# Designing a minibinder against a DUF6916 domain-containing protein

The target was a DUF6916 domain-containing protein from Chloracidobacterium sp.

Target sequence: MDEVNTNLPTLDDFSGQLNSKFHIASETQPSFDAELVEVEQTISNSVQMSFSLIFRAPADTPPAQSLYNVAHPVLGEMLIFLVPIKMNDQGLFFEAVFNKLLLK

Starting minibinder: SVAELIKYLFEIIKDLIEEVRKASEKGRRKLIREITSLLQTIVELMEKDPKNNEEIKKRYKKAQKDFEEVWKEGFGEFLKEYERRRQ

Predicted starting complex, target first:
Amino acid sequence: MDEVNTNLPTLDDFSGQLNSKFHIASETQPSFDAELVEVEQTISNSVQMSFSLIFRAPADTPPAQSLYNVAHPVLGEMLIFLVPIKMNDQGLFFEAVFNKLLLK
Amino acid sequence: SVAELIKYLFEIIKDLIEEVRKASEKGRRKLIREITSLLQTIVELMEKDPKNNEEIKKRYKKAQKDFEEVWKEGFGEFLKEYERRRQ
């Protein structure tokens, strides 16, 4: 096992936890649980990979964009900037967007 | 250096926020996604280089605050839905 874990999970790591529950907290907003409902690779070429995550939170969750502390029993704790992008009968949806440089 | 890269990213975010204020509804949503990605990238860089502490954190909070202002303008439709549901 790697004893140094200073990097965010990869696209594959998140994909493995699709439909699982993440705990989301910040200093200024009430904490809540949200389900990871989408992982999408948006850009992939020899120099750049970009992907996005969609989290579904309860509909009564305040729609606040912020840097959140996100915790998962398998993936650990991470800092993710989340932005509300839509709200419907199923909940309030947050998006995270990652952009990784792929250098050889 | 990491600090110079972070400074550069903040300048890009500043320019993108100004573009959000001028953009059409369609263009605004795309710009908001770009800003989101850059704010995430800065967080990742800050975690890799702990020397970039108080000054960078202050700039980050300012950028986040400026972004929130334009985000509210660009996502007004679903904010109206949220308020409607509270009535």

All structures and changes in binding described here were predicted by computation, and none was measured.

## Along the target's strands

The first design introduced p.Tyr60Asn in binder helix 3, and predicted affinity was lower. The tyrosine ring had rested against target Leu67, whereas the shorter, polar asparagine found no lasting partner. Binder Gln64 also lost its backbone hydrogen bond to target Gln65. Reduced cover for the leucine may have contributed, although both contacts also disappeared in other designs without a penalty. The starting sequence remained the running best.

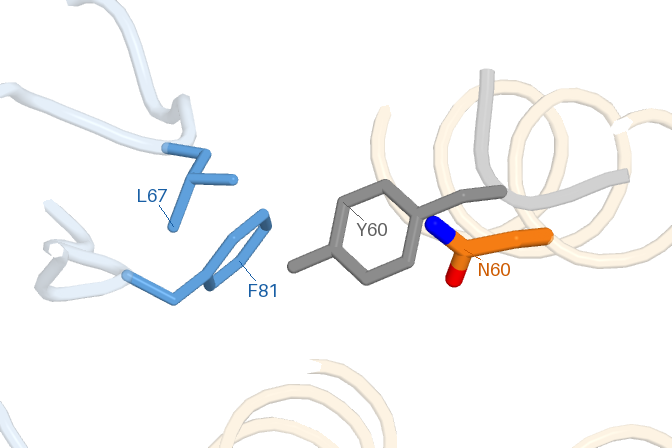
The p.Tyr60Asn mutation near target Leu67 and Phe81, with the old side chain gray, the new one orange and target residues blue. These views use one predicted model apiece and draw its polar contacts as dashes; only those that persist from model to model count as bonds in the text.

In helix 2, p.Thr36Ser left predicted affinity essentially unchanged and was not kept. Threonine had packed against target Val83 and Val97; serine, lacking its methyl group, only grazed them and Phe81. Elsewhere, binder Tyr82 gained contact with target Asp60 and Thr61, including a hydrogen bond to the Asp60 backbone. Either the methyl mattered little or these gains offset its loss.

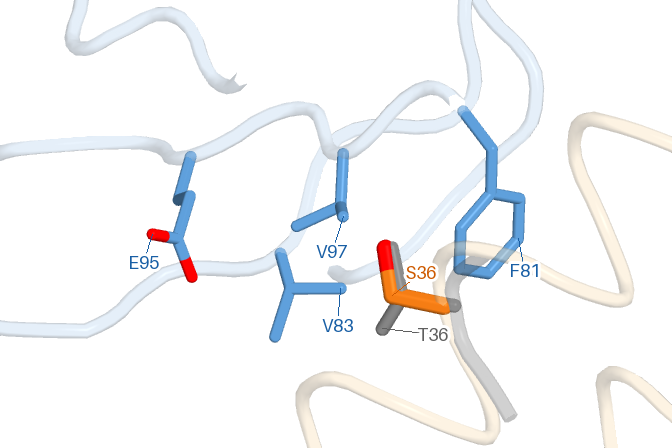
The p.Thr36Ser mutation beside target Phe81, Val83 and Val97.

The predicted effect of p.Phe78Gln, in helix 3, was neutral. Phenylalanine had lain across target Pro63, Pro84, Ile85 and Met87. Glutamine retained only Met87 but formed a hydrogen bond to its backbone, and binder Phe75 also reached that methionine. An aromatic ring thus appeared dispensable at position 78. The running best was unchanged.

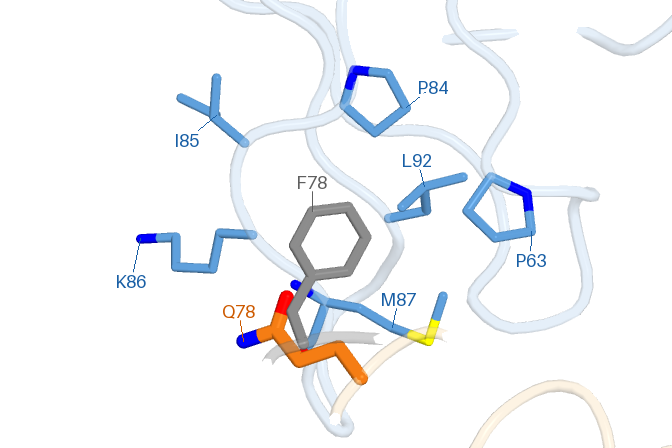
The p.Phe78Gln mutation among target Pro63, Pro84, Ile85 and Met87.

## Charged side chains around the site

Shortening a helix 3 side chain with p.Glu68Asp made no appreciable difference to predicted binding. Aspartate stayed against target Gln65, as glutamate had, and added a hydrogen bond to it, while binder Trp71 picked up target Pro63. Hydrogen bonds near solvent compete with water, which may explain why this one brought no gain. The mutation was set aside.

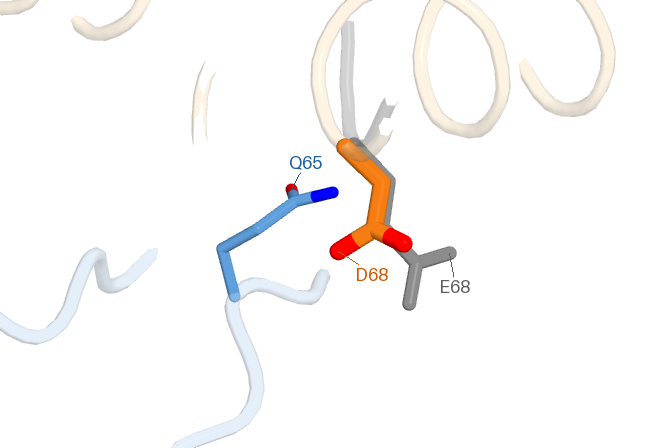
The p.Glu68Asp mutation next to target Gln65.

With p.Glu47Leu in helix 2, predicted affinity again stayed level, and the mutation was dropped. Glutamate had only brushed target Leu79, whereas leucine packed against both Leu79 and Val4. This nonpolar pairing was chemically suitable, but any benefit may have been cancelled as binder Tyr60 left target Leu67 and binder Gln64 lost its backbone hydrogen bond to target Gln65.

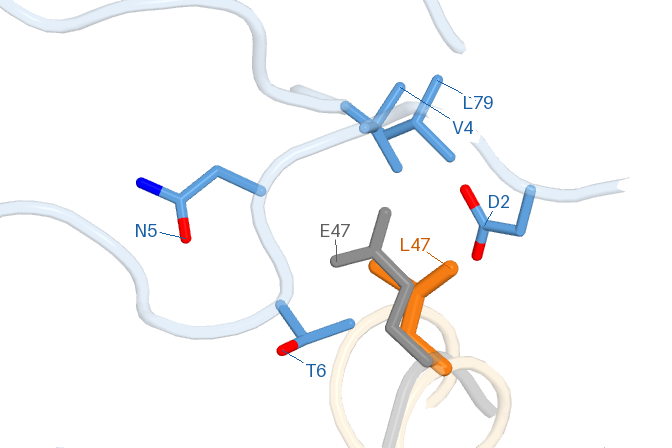
The p.Glu47Leu mutation near target Val4 and Leu79.

Another helix 2 mutation, p.Arg33Lys, was predicted neither to stabilize nor to destabilize the complex. Lysine preserved arginine's salt bridge to target Glu95 and also lay against that side chain, suggesting that either positive group could serve. Binder Tyr60 again lost touch with target Leu67. Arginine stayed in the running best.

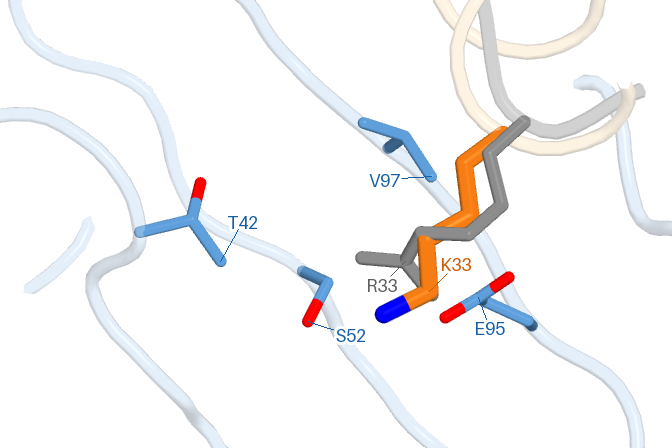
The p.Arg33Lys mutation facing target Glu95 and Val97.

## Nonpolar contacts and their neighbors

The next design combined p.Leu39Lys in helix 2 with p.Tyr82Glu in helix 3 and was predicted to diminish binding sharply. Lysine still lay against target Phe81, but brought a charge to a contact previously made by leucine. Tyrosine had covered target Pro62, Pro63 and Met87, whereas glutamate scarcely reached Met87. Binder Tyr60, Gln64 and Glu68 also lost interactions. Placing charges against nonpolar surfaces was a plausible cause, though the shares of the two mutations could not be separated. Both were discarded.

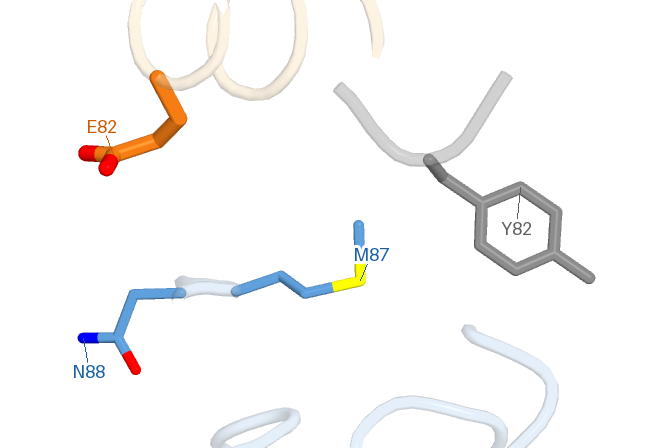
The p.Tyr82Glu mutation near target Met87 and Asn88, with the old binder laid onto the new pose.

On its own, p.Lys48Arg in helix 2 had a negligible predicted effect. Neither side chain made a persistent contact with the target, so the exchange preserved the charge and offered the interface nothing new. It was not carried forward.

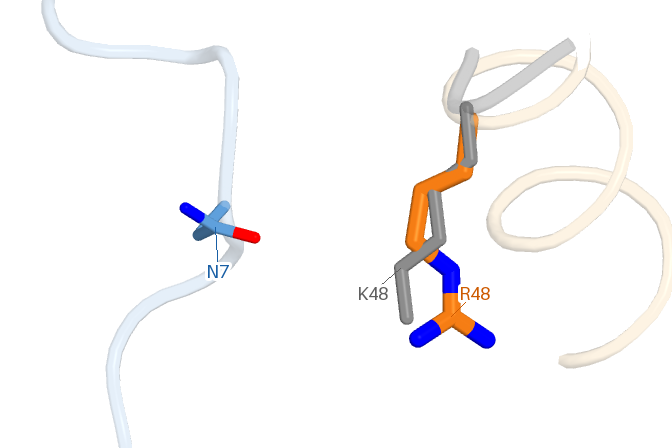
The p.Lys48Arg mutation near target Asn7.

Pairing p.Ile32Val in helix 2 with p.Glu68Ala in helix 3 left predicted binding much as before. Valine, like isoleucine, made only glancing contact with target Val83, and alanine still touched target Gln65. Together with the aspartate variant, this suggested that position 68 needed neither a long side chain nor a charge. Neither mutation was retained.

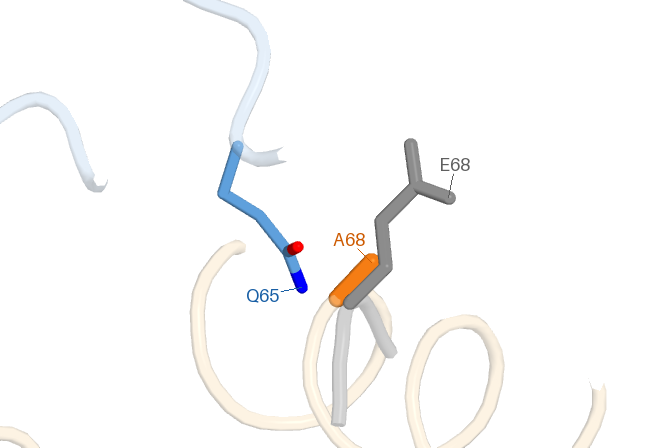
The p.Glu68Ala mutation beside target Gln65.

When p.Ile32Val was instead combined with p.Phe75Tyr in helix 3, predicted affinity was no higher or lower. Valine remained at the fringe of target Val83, and tyrosine packed against target Ile85 as phenylalanine had, its hydroxyl finding no target partner. Binder Phe67 and Tyr82 gained contact with target Gln65 and Thr61, respectively, while binder Gln64 lost its backbone hydrogen bond. The starting sequence was still the running best.

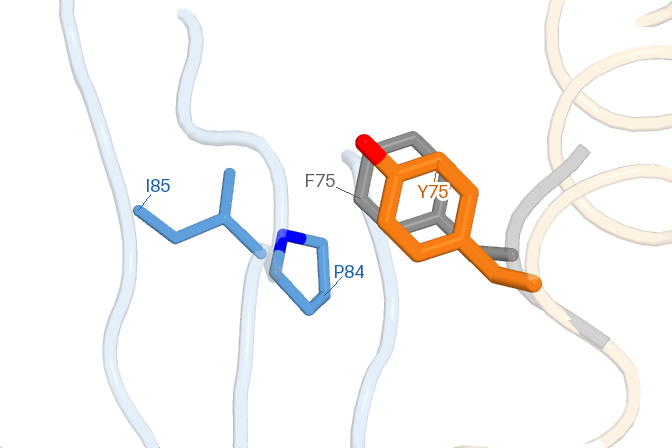
The p.Phe75Tyr mutation alongside target Pro84 and Ile85.

## The C-terminal half of helix 3 and the edge of helix 2

Near the binder's C terminus, p.Arg86Tyr was predicted to boost binding. Arginine had made no stable contact, but tyrosine settled against target Ala59 and Asp60. Binder Tyr82, a helical turn away, now packed against target Asp60 and formed hydrogen bonds to the backbones of Asp60 and Thr61. The new ring probably extended the interface along this loop and may have helped position its neighbor. This design became the running best.

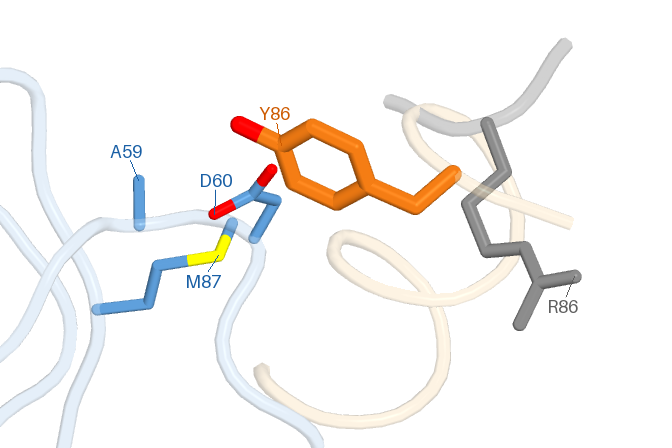
The p.Arg86Tyr mutation near target Ala59, Asp60 and Met87.

On that background, p.Trp71Val and p.Phe78Val, both in helix 3, were together predicted to destabilize the complex. Tryptophan had packed against target Gln65, Val83 and Pro84 and formed a hydrogen bond to the Pro84 backbone. Valine, small and without a side-chain donor, kept only Val83. At position 78, packing against target Pro84, Ile85, Lys86 and Leu92 gave way to contact with Pro63 and Lys86. Binder Tyr82 also lost its hydrogen bonds to the loop. Since position 78 had already tolerated losing its ring, the tryptophan was the likelier loss, although it was not tested alone. The pair was rejected.

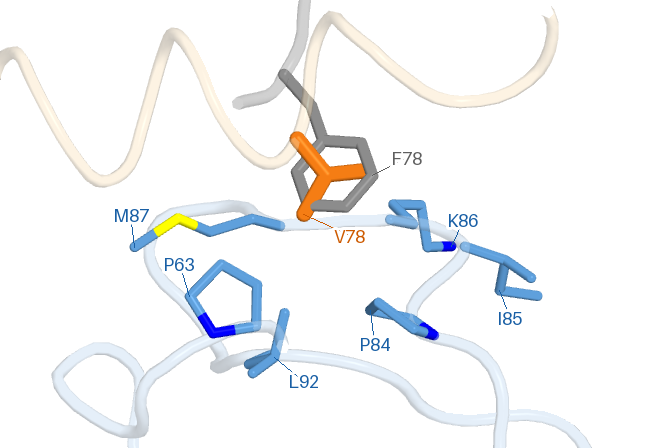
The p.Phe78Val mutation among target Pro63, Pro84, Ile85, Lys86 and Leu92.

For p.Leu79Met with p.Arg85Glu, also in helix 3, the predicted effect was negative. Methionine maintained leucine's contact with target Pro63. Arginine, however, had lain against target Met87 and formed a salt bridge with target Asp89, and glutamate did neither. Binder Glu81 also left Met87, among other losses, although binder Arg29 gained a salt bridge to target Glu95. Charge reversal near the aspartate was the more probable cause, but was not isolated. The running best stood.

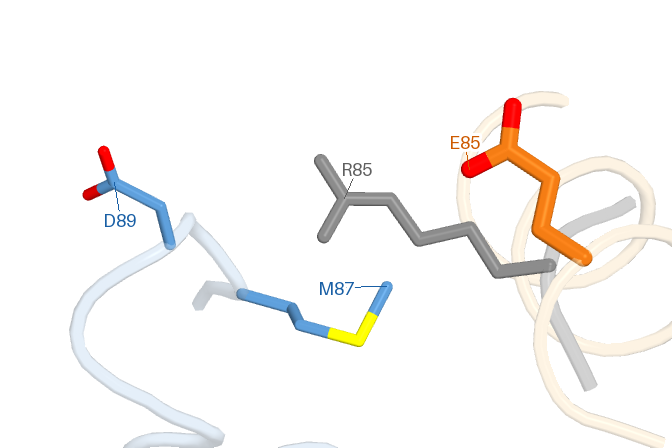
The p.Arg85Glu mutation facing target Met87 and Asp89.

Back in helix 2, p.Lys48His left predicted affinity about the same and was not adopted. Lysine had just skimmed target Thr6 in the running best, and histidine made no sustained contact. Binder Tyr60 slipped from target Leu67 once more. As with the arginine variant, position 48 seemed too peripheral to matter.

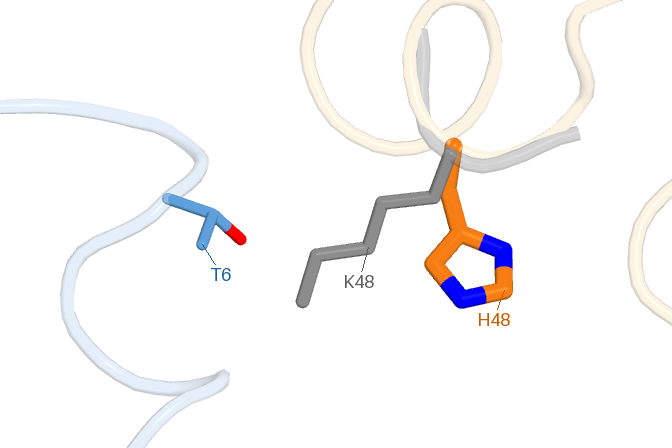
The p.Lys48His mutation near target Thr6.

A design joining p.Phe75Tyr and p.Phe78Val in helix 3 had higher predicted affinity and became the running best. Tyr75 kept the contact with target Ile85. Val78 gave up target Pro84 and Leu92, retained Ile85 and Lys86, and added Pro63, while binder Tyr82 gained target Pro62. Other contacts were lost, including that of binder Trp71 with target Val83. The smaller side chain may have let the helix settle against the proline loop, but the contacts did not clearly explain the gain. Each mutation had appeared earlier in a pair that brought no improvement, so neither could be credited alone.

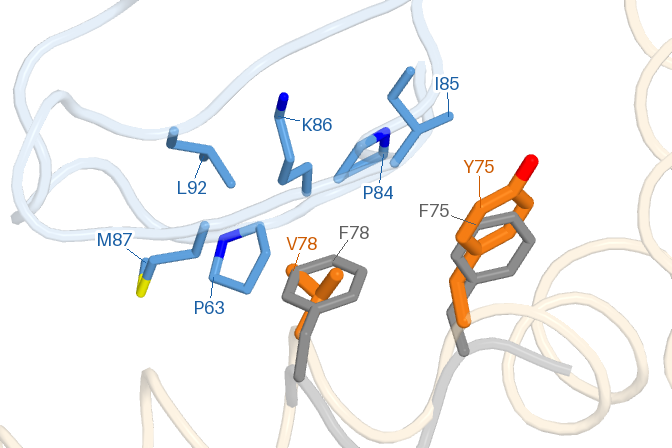
The p.Phe78Val and p.Phe75Tyr mutations near target Pro63, Pro84, Ile85 and Lys86.

## Hydrogen bonds to the target's backbone

Combining p.Gln40Phe in helix 2 with p.Trp71Gln in helix 3 gave far lower predicted affinity, and no binding arrangement could be modelled with confidence. Gln40 had formed hydrogen bonds to the backbones of target Leu79 and Phe81 and packed against Phe98; phenylalanine is bulkier and cannot make those bonds. Trp71 had bonded to the target Pro84 backbone and covered Gln65 and Pro84, an area that glutamine would struggle to match. Either loss could have been responsible, and the new contacts were unknown. Neither mutation was kept.

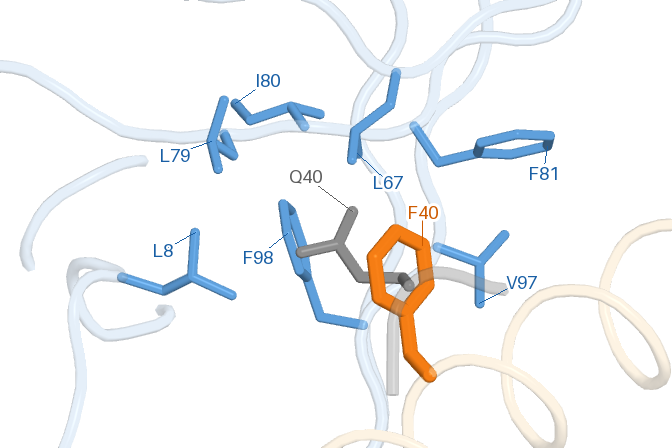
The p.Gln40Phe mutation near target Leu79, Phe81 and Phe98.

## What the target wants from a binder

The best design overall carried p.Phe75Tyr, p.Phe78Val and p.Arg86Tyr. Its interface was modelled with confidence, and its predicted affinity was higher than that of the starting design.

Final sequence: SVAELIKYLFEIIKDLIEEVRKASEKGRRKLIREITSLLQTIVELMEKDPKNNEEIKKRYKKAQKDFEEVWKEGYGEVLKEYERRYQ

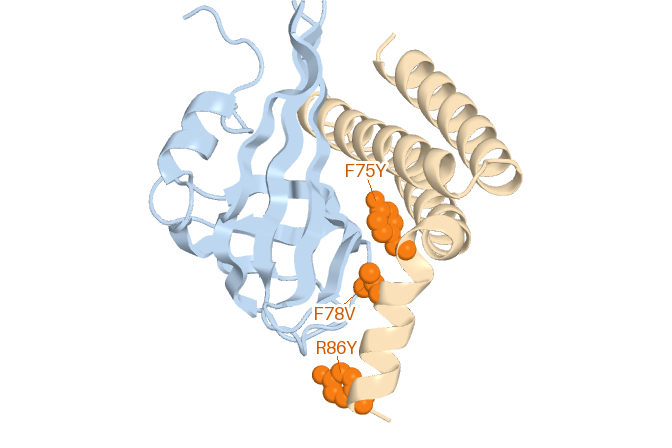
The whole final complex, with the target pale blue, the binder pale orange and side chains that differ from the start shown as orange spheres.

The predictions favored nonpolar cover for the target's strands, with binder Leu39 and Phe67 on target Phe81 and binder Val43 on target Leu67 and Leu79. They also favored side chains able to bond to the target's backbone, namely binder Gln40 and Trp71. Support for these residues came from modelled contacts or paired mutations rather than single changes.

Along the target loop from Asp60 to Pro63, the predictions favored aromatic side chains at binder positions 82 and 86, with Tyr86 the clearest individual gain. Binder Tyr75 and the compact Val78 were favored as a pair beside target Ile85. Positive side chains at binder positions 33 and 85 complemented target Glu95 and Asp89, and binder Glu44 paired with target Lys100. Binder positions 32, 36, 47, 48 and 68 tolerated the substitutions tried.

The changes to avoid, by these predictions, were asparagine at binder position 60, charges at 39 and 82 together, and the combinations that removed Gln40 or Trp71 or reversed the charge of Arg85.